# Shaping a minibinder against a YozE SAM-like protein

The target is a YozE SAM-like domain-containing protein from Nocardioides: MSDRAIPTHETTPFTDWLREYADEDKIAGDLLGDMDDDTAVRGRDLSADELYDHVAAHNPHPEALAVIRRAARAGGYPFNRRE

The starting design is a 94-residue helical minibinder: SSKALLKILNKYLKIIEKEIRKFFEKNGADKKELEKFAEKLIKKYEKEIKKDIKEFLKKNGLPSSDFEDFYKAIIELLKEDLEDYFNELLAANN

Computed backbone of the complex, before any changes:
């Protein structure tokens, strides 16, 4: 249960949260590096599901897919594969 | 804080996923074999998980009677995430 000001997913994109989460998870940093080099996603605000779908369709490294799931849980973001 | 509890979960997810990936890359495995190996790893780290939960309870002034609920929740979440990881690992290597 979150004790801080409750973030709203409408005002804090998952991709912004992922940059914060990378301080705690080196694999998230690796994923962000790949995203920053990918003109299809660079600078875009993506949900966890959208980023997951992009990675799964393009370069489905299990480590990248897993870090998206971990980051979504840590930030309280919806992630459909966990319903 | 609940953020500290999720850090415990992610700590063991990272460790266990890495060990599962290494096992799979070296030996191959089907889903049942991955599940069995993951159960072995959860048992291997059981003592450390329990210690981390007890330290979390102490640092947050929570009663020791909450231990079983937190432990059960952590194990259930570990198993949920590992199931997704197995599917992703198997799909990547079909």
């Amino acid at each position: 249960m979150s004790d801080r000001a409750i973030p709203t997913h409408e005002t804090t994109p998952f991709t912004d949260w992922l940059r914060e989460y990378a301080d705690e998870d080196k694999i998230a940093g690796d994923l962000l590096g790949d995203m920053d080099d990918d003109t299809a996603v660079r600078g875009r605000d993506l949900s966890a599901d959208e980023l997951y779908d992009h990675v799964a369709a393009h370069n489905p490294h299990p480590e990248a897919l897993a870090v998206i799931r971990r980051a979504a849980r840590a930030g309280g973001y919806p992630f459909n594969r966990r319903e | 804080s609940s953020k500290a509890l999720l850090k415990i979960l992610n700590k063991y997810l990272k460790i266990i996923e890495k060990e599962i990936r290494k096992f799979f890359e070296k030996n191959g495995a089907d889903k049942k074999e991955l599940e069995k190996f993951a159960e072995k790893l959860i048992k291997k780290y059981e003592k450390e998980i329990k210690k981390d939960i007890k330290e979390f309870l102490k640092k947050n002034g929570l009663p020791s009677s909450d231990f079983e609920d937190f432990y059960k929740a952590i194990i259930e979440l570990l198993k949920e995430d590992l199931e997704d990881y197995f599917n992703e690992l198997l799909a990547a290597n079909n």

The site is a largely helical face of the target, running from P62 and E63 past L65 and A66 to the arginines R69, R70 and R73. Target Y21, E24, Y52 and the loop residue R82 flank it. The binder lays helix 1 along target E24, R70 and E63, and helix 3 along target R73, R69 and P62.

All structures and outcomes here are computed, with a structure prediction standing in for an assay. Each variant is built on the current lead and compared with it.

## Helix 3 and the target's arginines

Predicted binding, given D81->I, drops sharply. Binder D81, on helix 3, packs against target R69 and forms salt bridges with R73 and R82. Isoleucine cannot pair with those positive charges, which probably explains why the variant has no reliable docked structure. The starting design remains the lead.

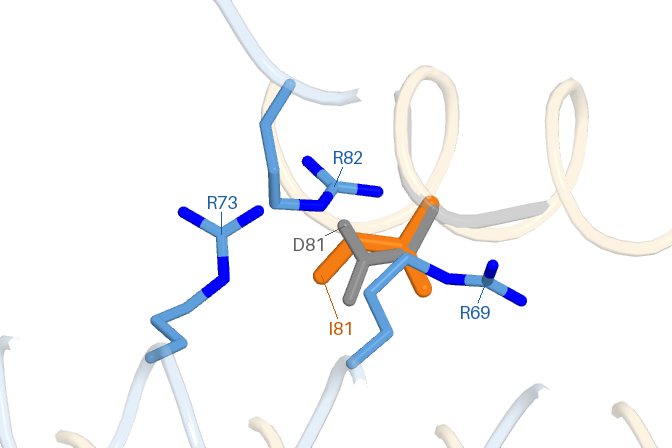
D81->I laid onto the earlier pose near target R69, R73 and R82, with the old side chain gray, the new one orange and target residues blue. Dashes in these pictures mark polar contacts in a single prediction; the text counts only contacts that most of the models share.

Were the binder to take on D84->I, the predicted result would be better binding. Binder D84, a turn further along, packs on target R69 and pairs with R82. Isoleucine gives up the salt bridge but keeps the packing. Arginine has a long aliphatic stem, and a branched hydrocarbon may suit that surface better than a carboxylate does. This variant becomes the current lead.

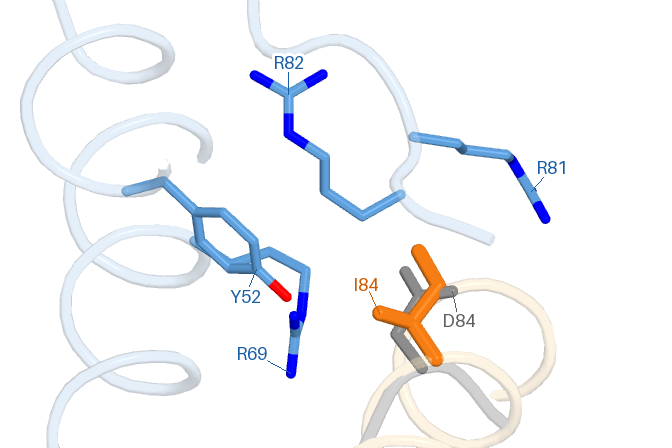
D84->I with target Y52, R69, R81 and R82.

According to the structural model, I84->Y greatly decreases binding. Where binder I84 rests on target R69, tyrosine brings a long, rigid ring, and the complex no longer takes a dependable shape. I suspect the ring is too big for the space, so I84 stays.

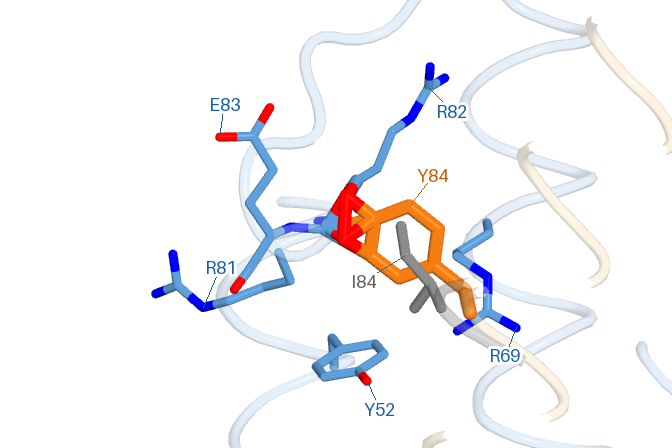
I84->Y with target Y52, R69, R81, R82 and E83.

## The edges of the interface

Once L6->P is made, the binder is expected to grip the target more tightly than the current lead does. Binder L6, near the start of helix 1, only grazes target R73 in the lead, whereas proline packs against it. Binder N10 meanwhile loses its hydrogen bond to target Y21. Proline is usually easier to accommodate near a helix's beginning, and shedding leucine's bulk may help this end settle. The mutation is carried forward.

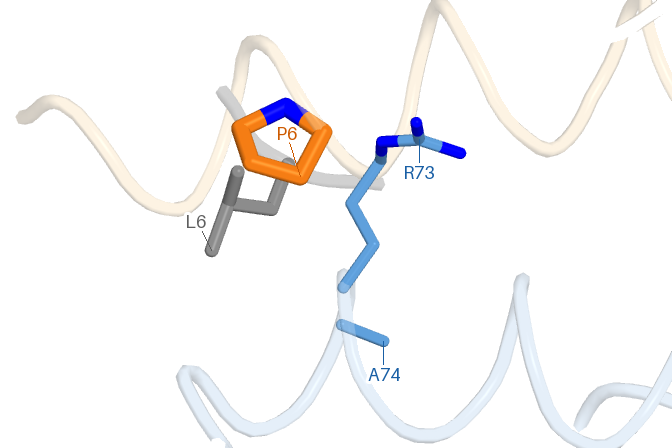
L6->P with target R73 and A74.

A92->G leaves a much weaker binder in the prediction. Binder A92, at the far end of helix 3, sets its methyl group against the ring of target P62. With glycine, no convincing complex forms. Glycine both removes that nonpolar contact and tends to loosen helices, and either could be responsible.

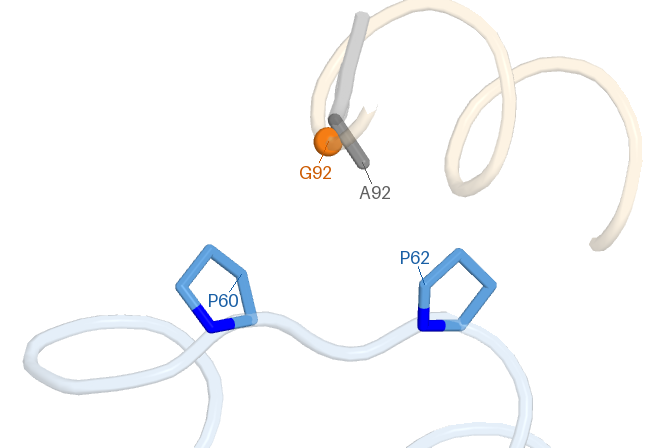
A92->G with target P60 and P62.

Modelled binding falls steeply with E88->V. Binder E88, on helix 3, hydrogen-bonds to target Y52, packs on L65 and forms a salt bridge with R69. Valine is short and has no polar group to offer, a likely reason why the binder's placement becomes uncertain.

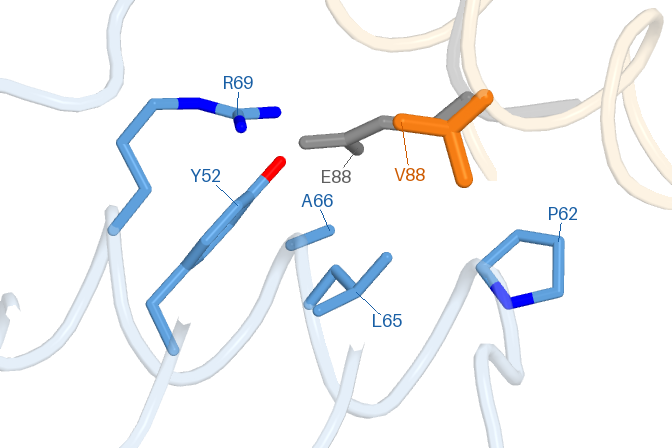
E88->V with target Y52, P62, L65, A66 and R69.

Making R21->Q would bring a large loss of predicted binding. Binder R21, on helix 1, lies against target E63 and forms a salt bridge with it. Glutamine can still hydrogen-bond, but it is shorter and neutral, and the variant finds no secure pose. The charge, the reach or both seem to matter, and the lead keeps R21.

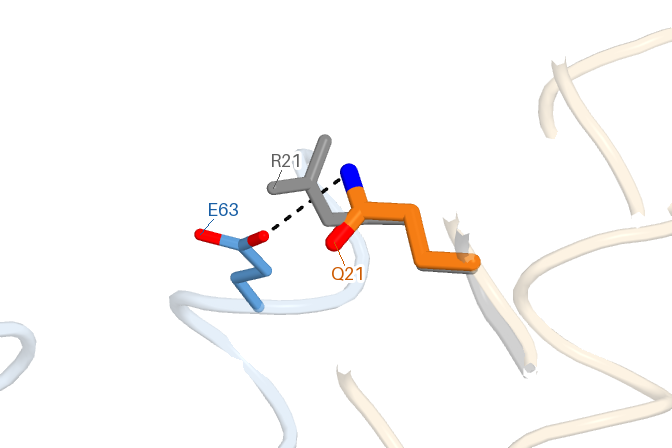
R21->Q with target E63.

## Around target R69 and R70

In the model, I84->V leaves binding essentially unaffected. Binder I84 packs on target R69 and R82 in the current lead, and valine does the same, although binder K3 slips off target I6 elsewhere. Taken with the aspartate and tyrosine results, this suggests that position 84 prefers a compact, branched, nonpolar side chain. With nothing gained, isoleucine is retained.

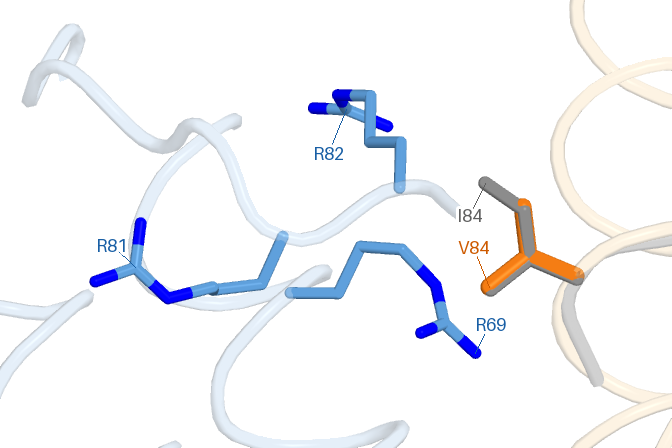
I84->V with target R69, R81 and R82.

With K14->E, the binder is predicted to hold the target far more loosely than the lead does. Binder K14, on helix 1, hydrogen-bonds to the backbone of target E24 and packs on D25 and R70. Glutamate cannot donate that bond and brings negative charge to an acidic patch. The docking becomes unreliable, plausibly because lysine's interactions are gone, with repulsion perhaps adding to the cost.

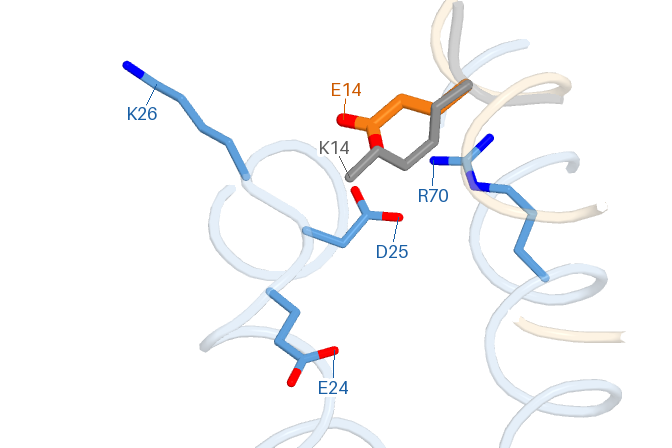
K14->E with target E24, D25, K26 and R70.

E88->Q makes for a much weaker binder, as computed. Glutamine is nearly the shape of binder E88 and could in principle still reach target Y52 and L65, yet no trustworthy pose emerges. What it lacks, like valine, is negative charge, which points to the salt bridge with target R69 as central.

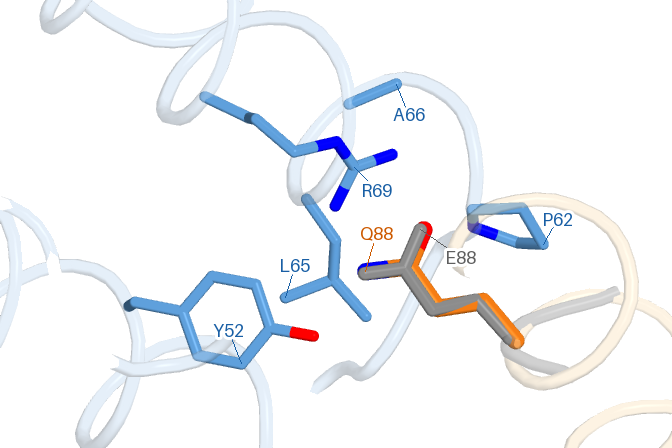
E88->Q laid onto the earlier pose, with target Y52, P62, L65, A66 and R69.

Given K14->G, expected binding drops a long way. Glycine has nothing with which to replace the contacts of binder K14 with target E24, D25 and R70, and the complex is again poorly defined. Since glycine is uncharged, repulsion cannot explain both results at this position. The lysine itself appears to be needed, though glycine may also destabilize the helix.

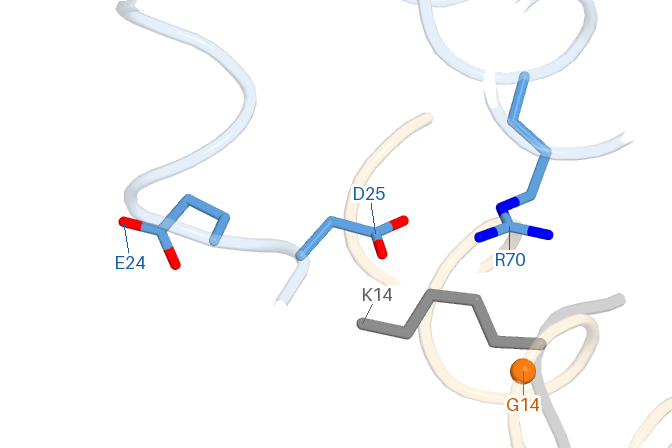
K14->G with target E24, D25 and R70.

If the binder took on E17->D, it would be predicted to lose much of its binding. Binder E17, on helix 1, forms a salt bridge with target R70. Aspartate keeps the charge but is a methylene shorter, and the model cannot place the variant with confidence. The acid probably needs glutamate's reach, and aspartate is also a poorer helix former. The lead is unchanged.

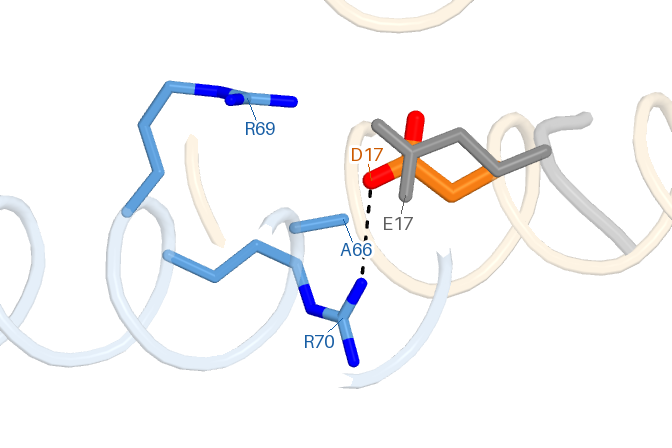
E17->D with target A66, R69 and R70.

## Along target R69 and R73

The structural model has P6->G leaving binding about where it is. Binder P6 packs on target R73, while glycine makes no lasting contact, and binder D81 loses its salt bridge to target R69. Proline's packing therefore seems dispensable, and its earlier gain may owe more to the removal of leucine. P6 stays in the lead.

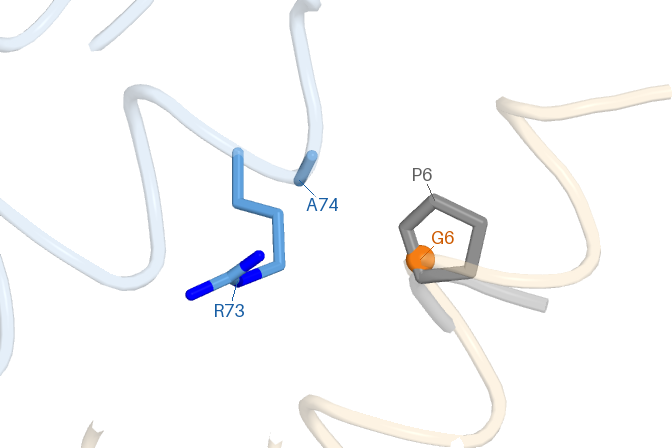
P6->G with target R73 and A74.

After E88->I, the modelled grip on the target is far looser than the lead's. Isoleucine might suit target L65, but it cannot replace the bonds from binder E88 to target Y52 and R69, and no stable docking is found. Valine, glutamine and isoleucine all lack the carboxylate, which is the simplest explanation for their shared outcome.

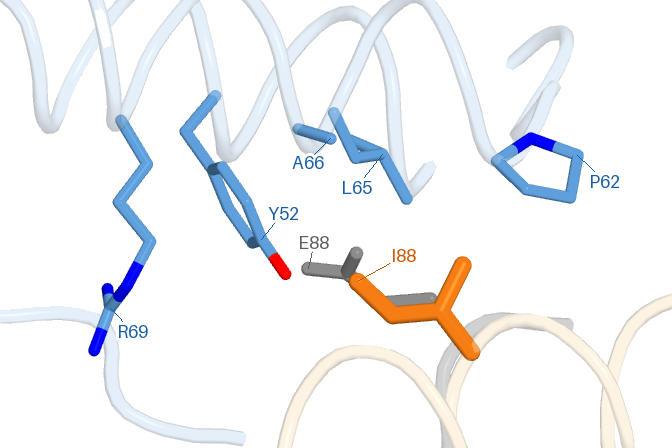
E88->I with target Y52, P62, L65, A66 and R69.

L13->D yields a far weaker predicted binder. Binder L13, on helix 1, only brushes target R70 and R73, and aspartate packs on R70 without forming a salt bridge. Binder N10 trades its hydrogen bond to the backbone of target R70 for one to Y21, and binder E17 gains a salt bridge with target R69. Binder P6 and L9, however, both come off target R73. I read this as helix 1 shifting around a charge that is poorly accommodated, so the lead keeps its leucine.

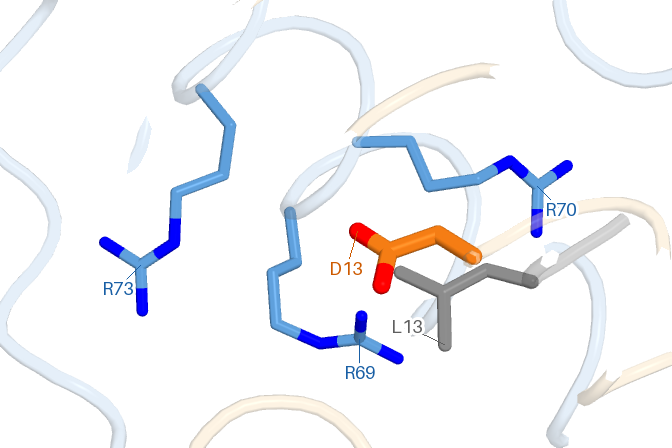
L13->D with target R69, R70 and R73.

Computed binding declines sharply with D81->Y. In the current lead, binder D81 forms salt bridges with target R69 and R73. An aromatic ring can stack on arginine, but this variant has no credible pose. As with isoleucine, the likely cause is the loss of an acid among the target's positive charges.

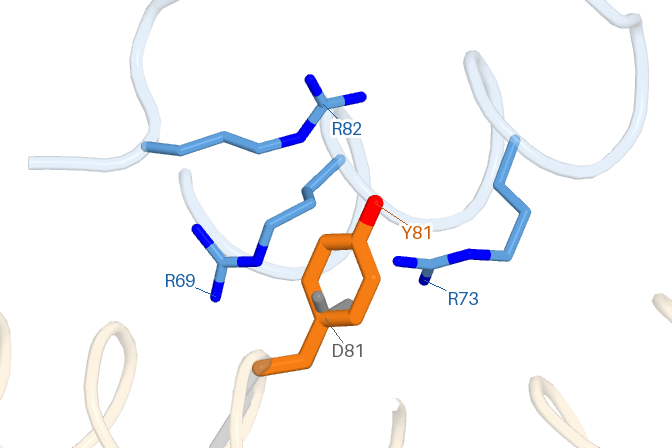
D81->Y laid onto the earlier pose, with target R69, R73 and R82.

## Helices 1 and 2

Were the binder to adopt N10->A, its predicted binding would improve. Binder N10, on helix 1, packs on target R70 and hydrogen-bonds to its backbone, whereas alanine packs on target A74. Binder E17 gains a salt bridge with target R69 as binder D81 loses its own, and binder K3 and Y85 leave target I6 and P62, respectively. That mixed exchange does not clearly explain the gain. Alanine favors helices and may simply fit the small, nonpolar A74 well. This variant becomes the current lead.

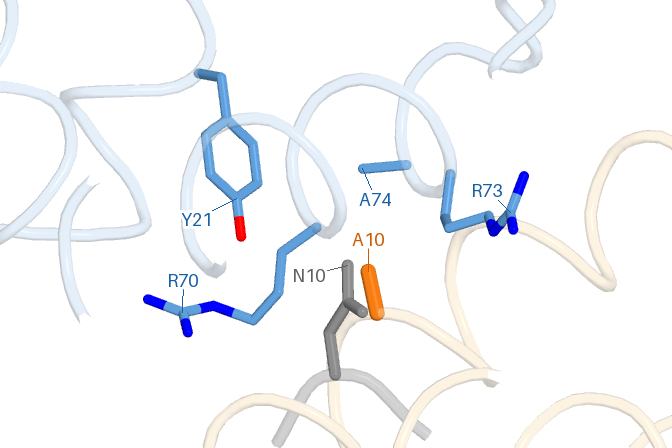
N10->A with target Y21, R70, R73 and A74.

According to the prediction, L57->I makes no real difference to binding. Binder position 57 is on helix 2, and neither side chain keeps any contact with the target. A conservative swap away from the interface presumably has little to act on, and it is not carried forward.

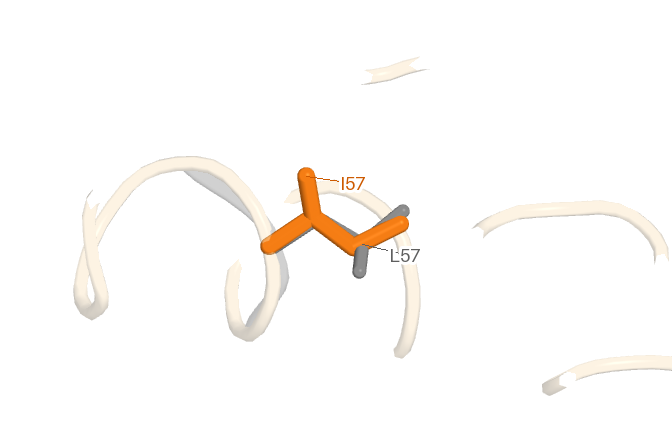
L57->I, with no target residue close enough to be drawn.

Once K7->R is made, the binder is expected to grip about as tightly as the lead does. Binder K7, on helix 1, makes only glancing contact with target R73 and A74 in the lead. Arginine packs on target I6 and forms a salt bridge with E24. The new contacts bring no evident gain, perhaps because an exposed ion pair competes with water, and K7 is kept.

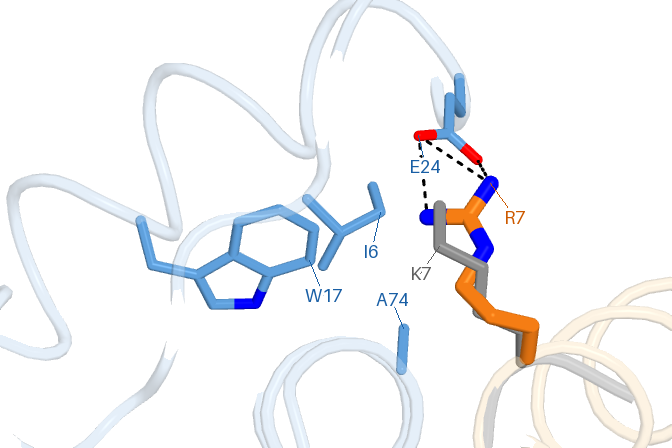
K7->R with target I6, W17, E24 and A74.

## What this target wants

The best design carries D84->I + L6->P + N10->A. It has a confidently modelled interface and is predicted to bind far better than the starting design.

Its sequence is: SSKALPKILAKYLKIIEKEIRKFFEKNGADKKELEKFAEKLIKKYEKEIKKDIKEFLKKNGLPSSDFEDFYKAIIELLKEDLEIYFNELLAANN

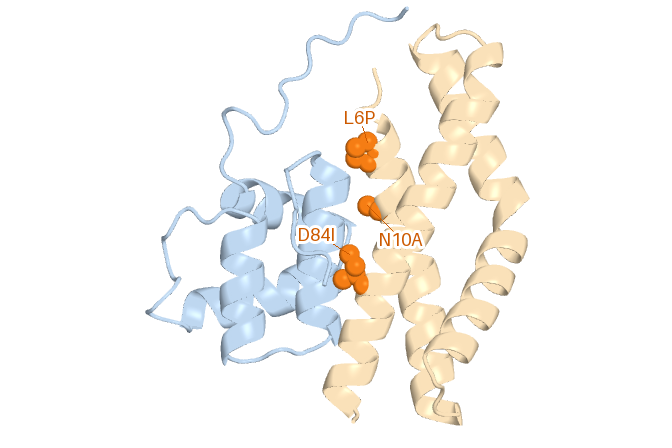
The whole final complex, with the target pale blue, the binder pale orange and side chains that differ from the start as orange spheres.

The predictions favor a binder that meets the target's arginines with well-placed acids. Binder E17 pairs with target R69 and R70, D81 with R73, and E88 with R69 while also hydrogen-bonding to Y52. On the target's acidic flanks they favor long, basic side chains: binder K14 at target E24 and D25, and binder R21 at target E63.

Among these charges, the model prefers nonpolar side chains of modest size. It favors isoleucine or valine at binder position 84 against target R69 and R82, leucine at 13 against R70, and alanines at 10 and 92 against A74 and P62. Position 6 does about equally well with proline or glycine, and the conservative swaps at 7 and 57 change little. Binder L9, E80, Y85 and L89 also touch the target, but their importance is untested.

The changes to avoid, on these predictions, are neutralizing D81, E88 or R21, shortening E17, and putting glutamate at 14, glycine at 14 or 92, aspartate at 13 or a bulky ring at 84. An extra salt bridge is no guarantee of tighter modelled binding, and even near an arginine an acid is favored only at particular positions.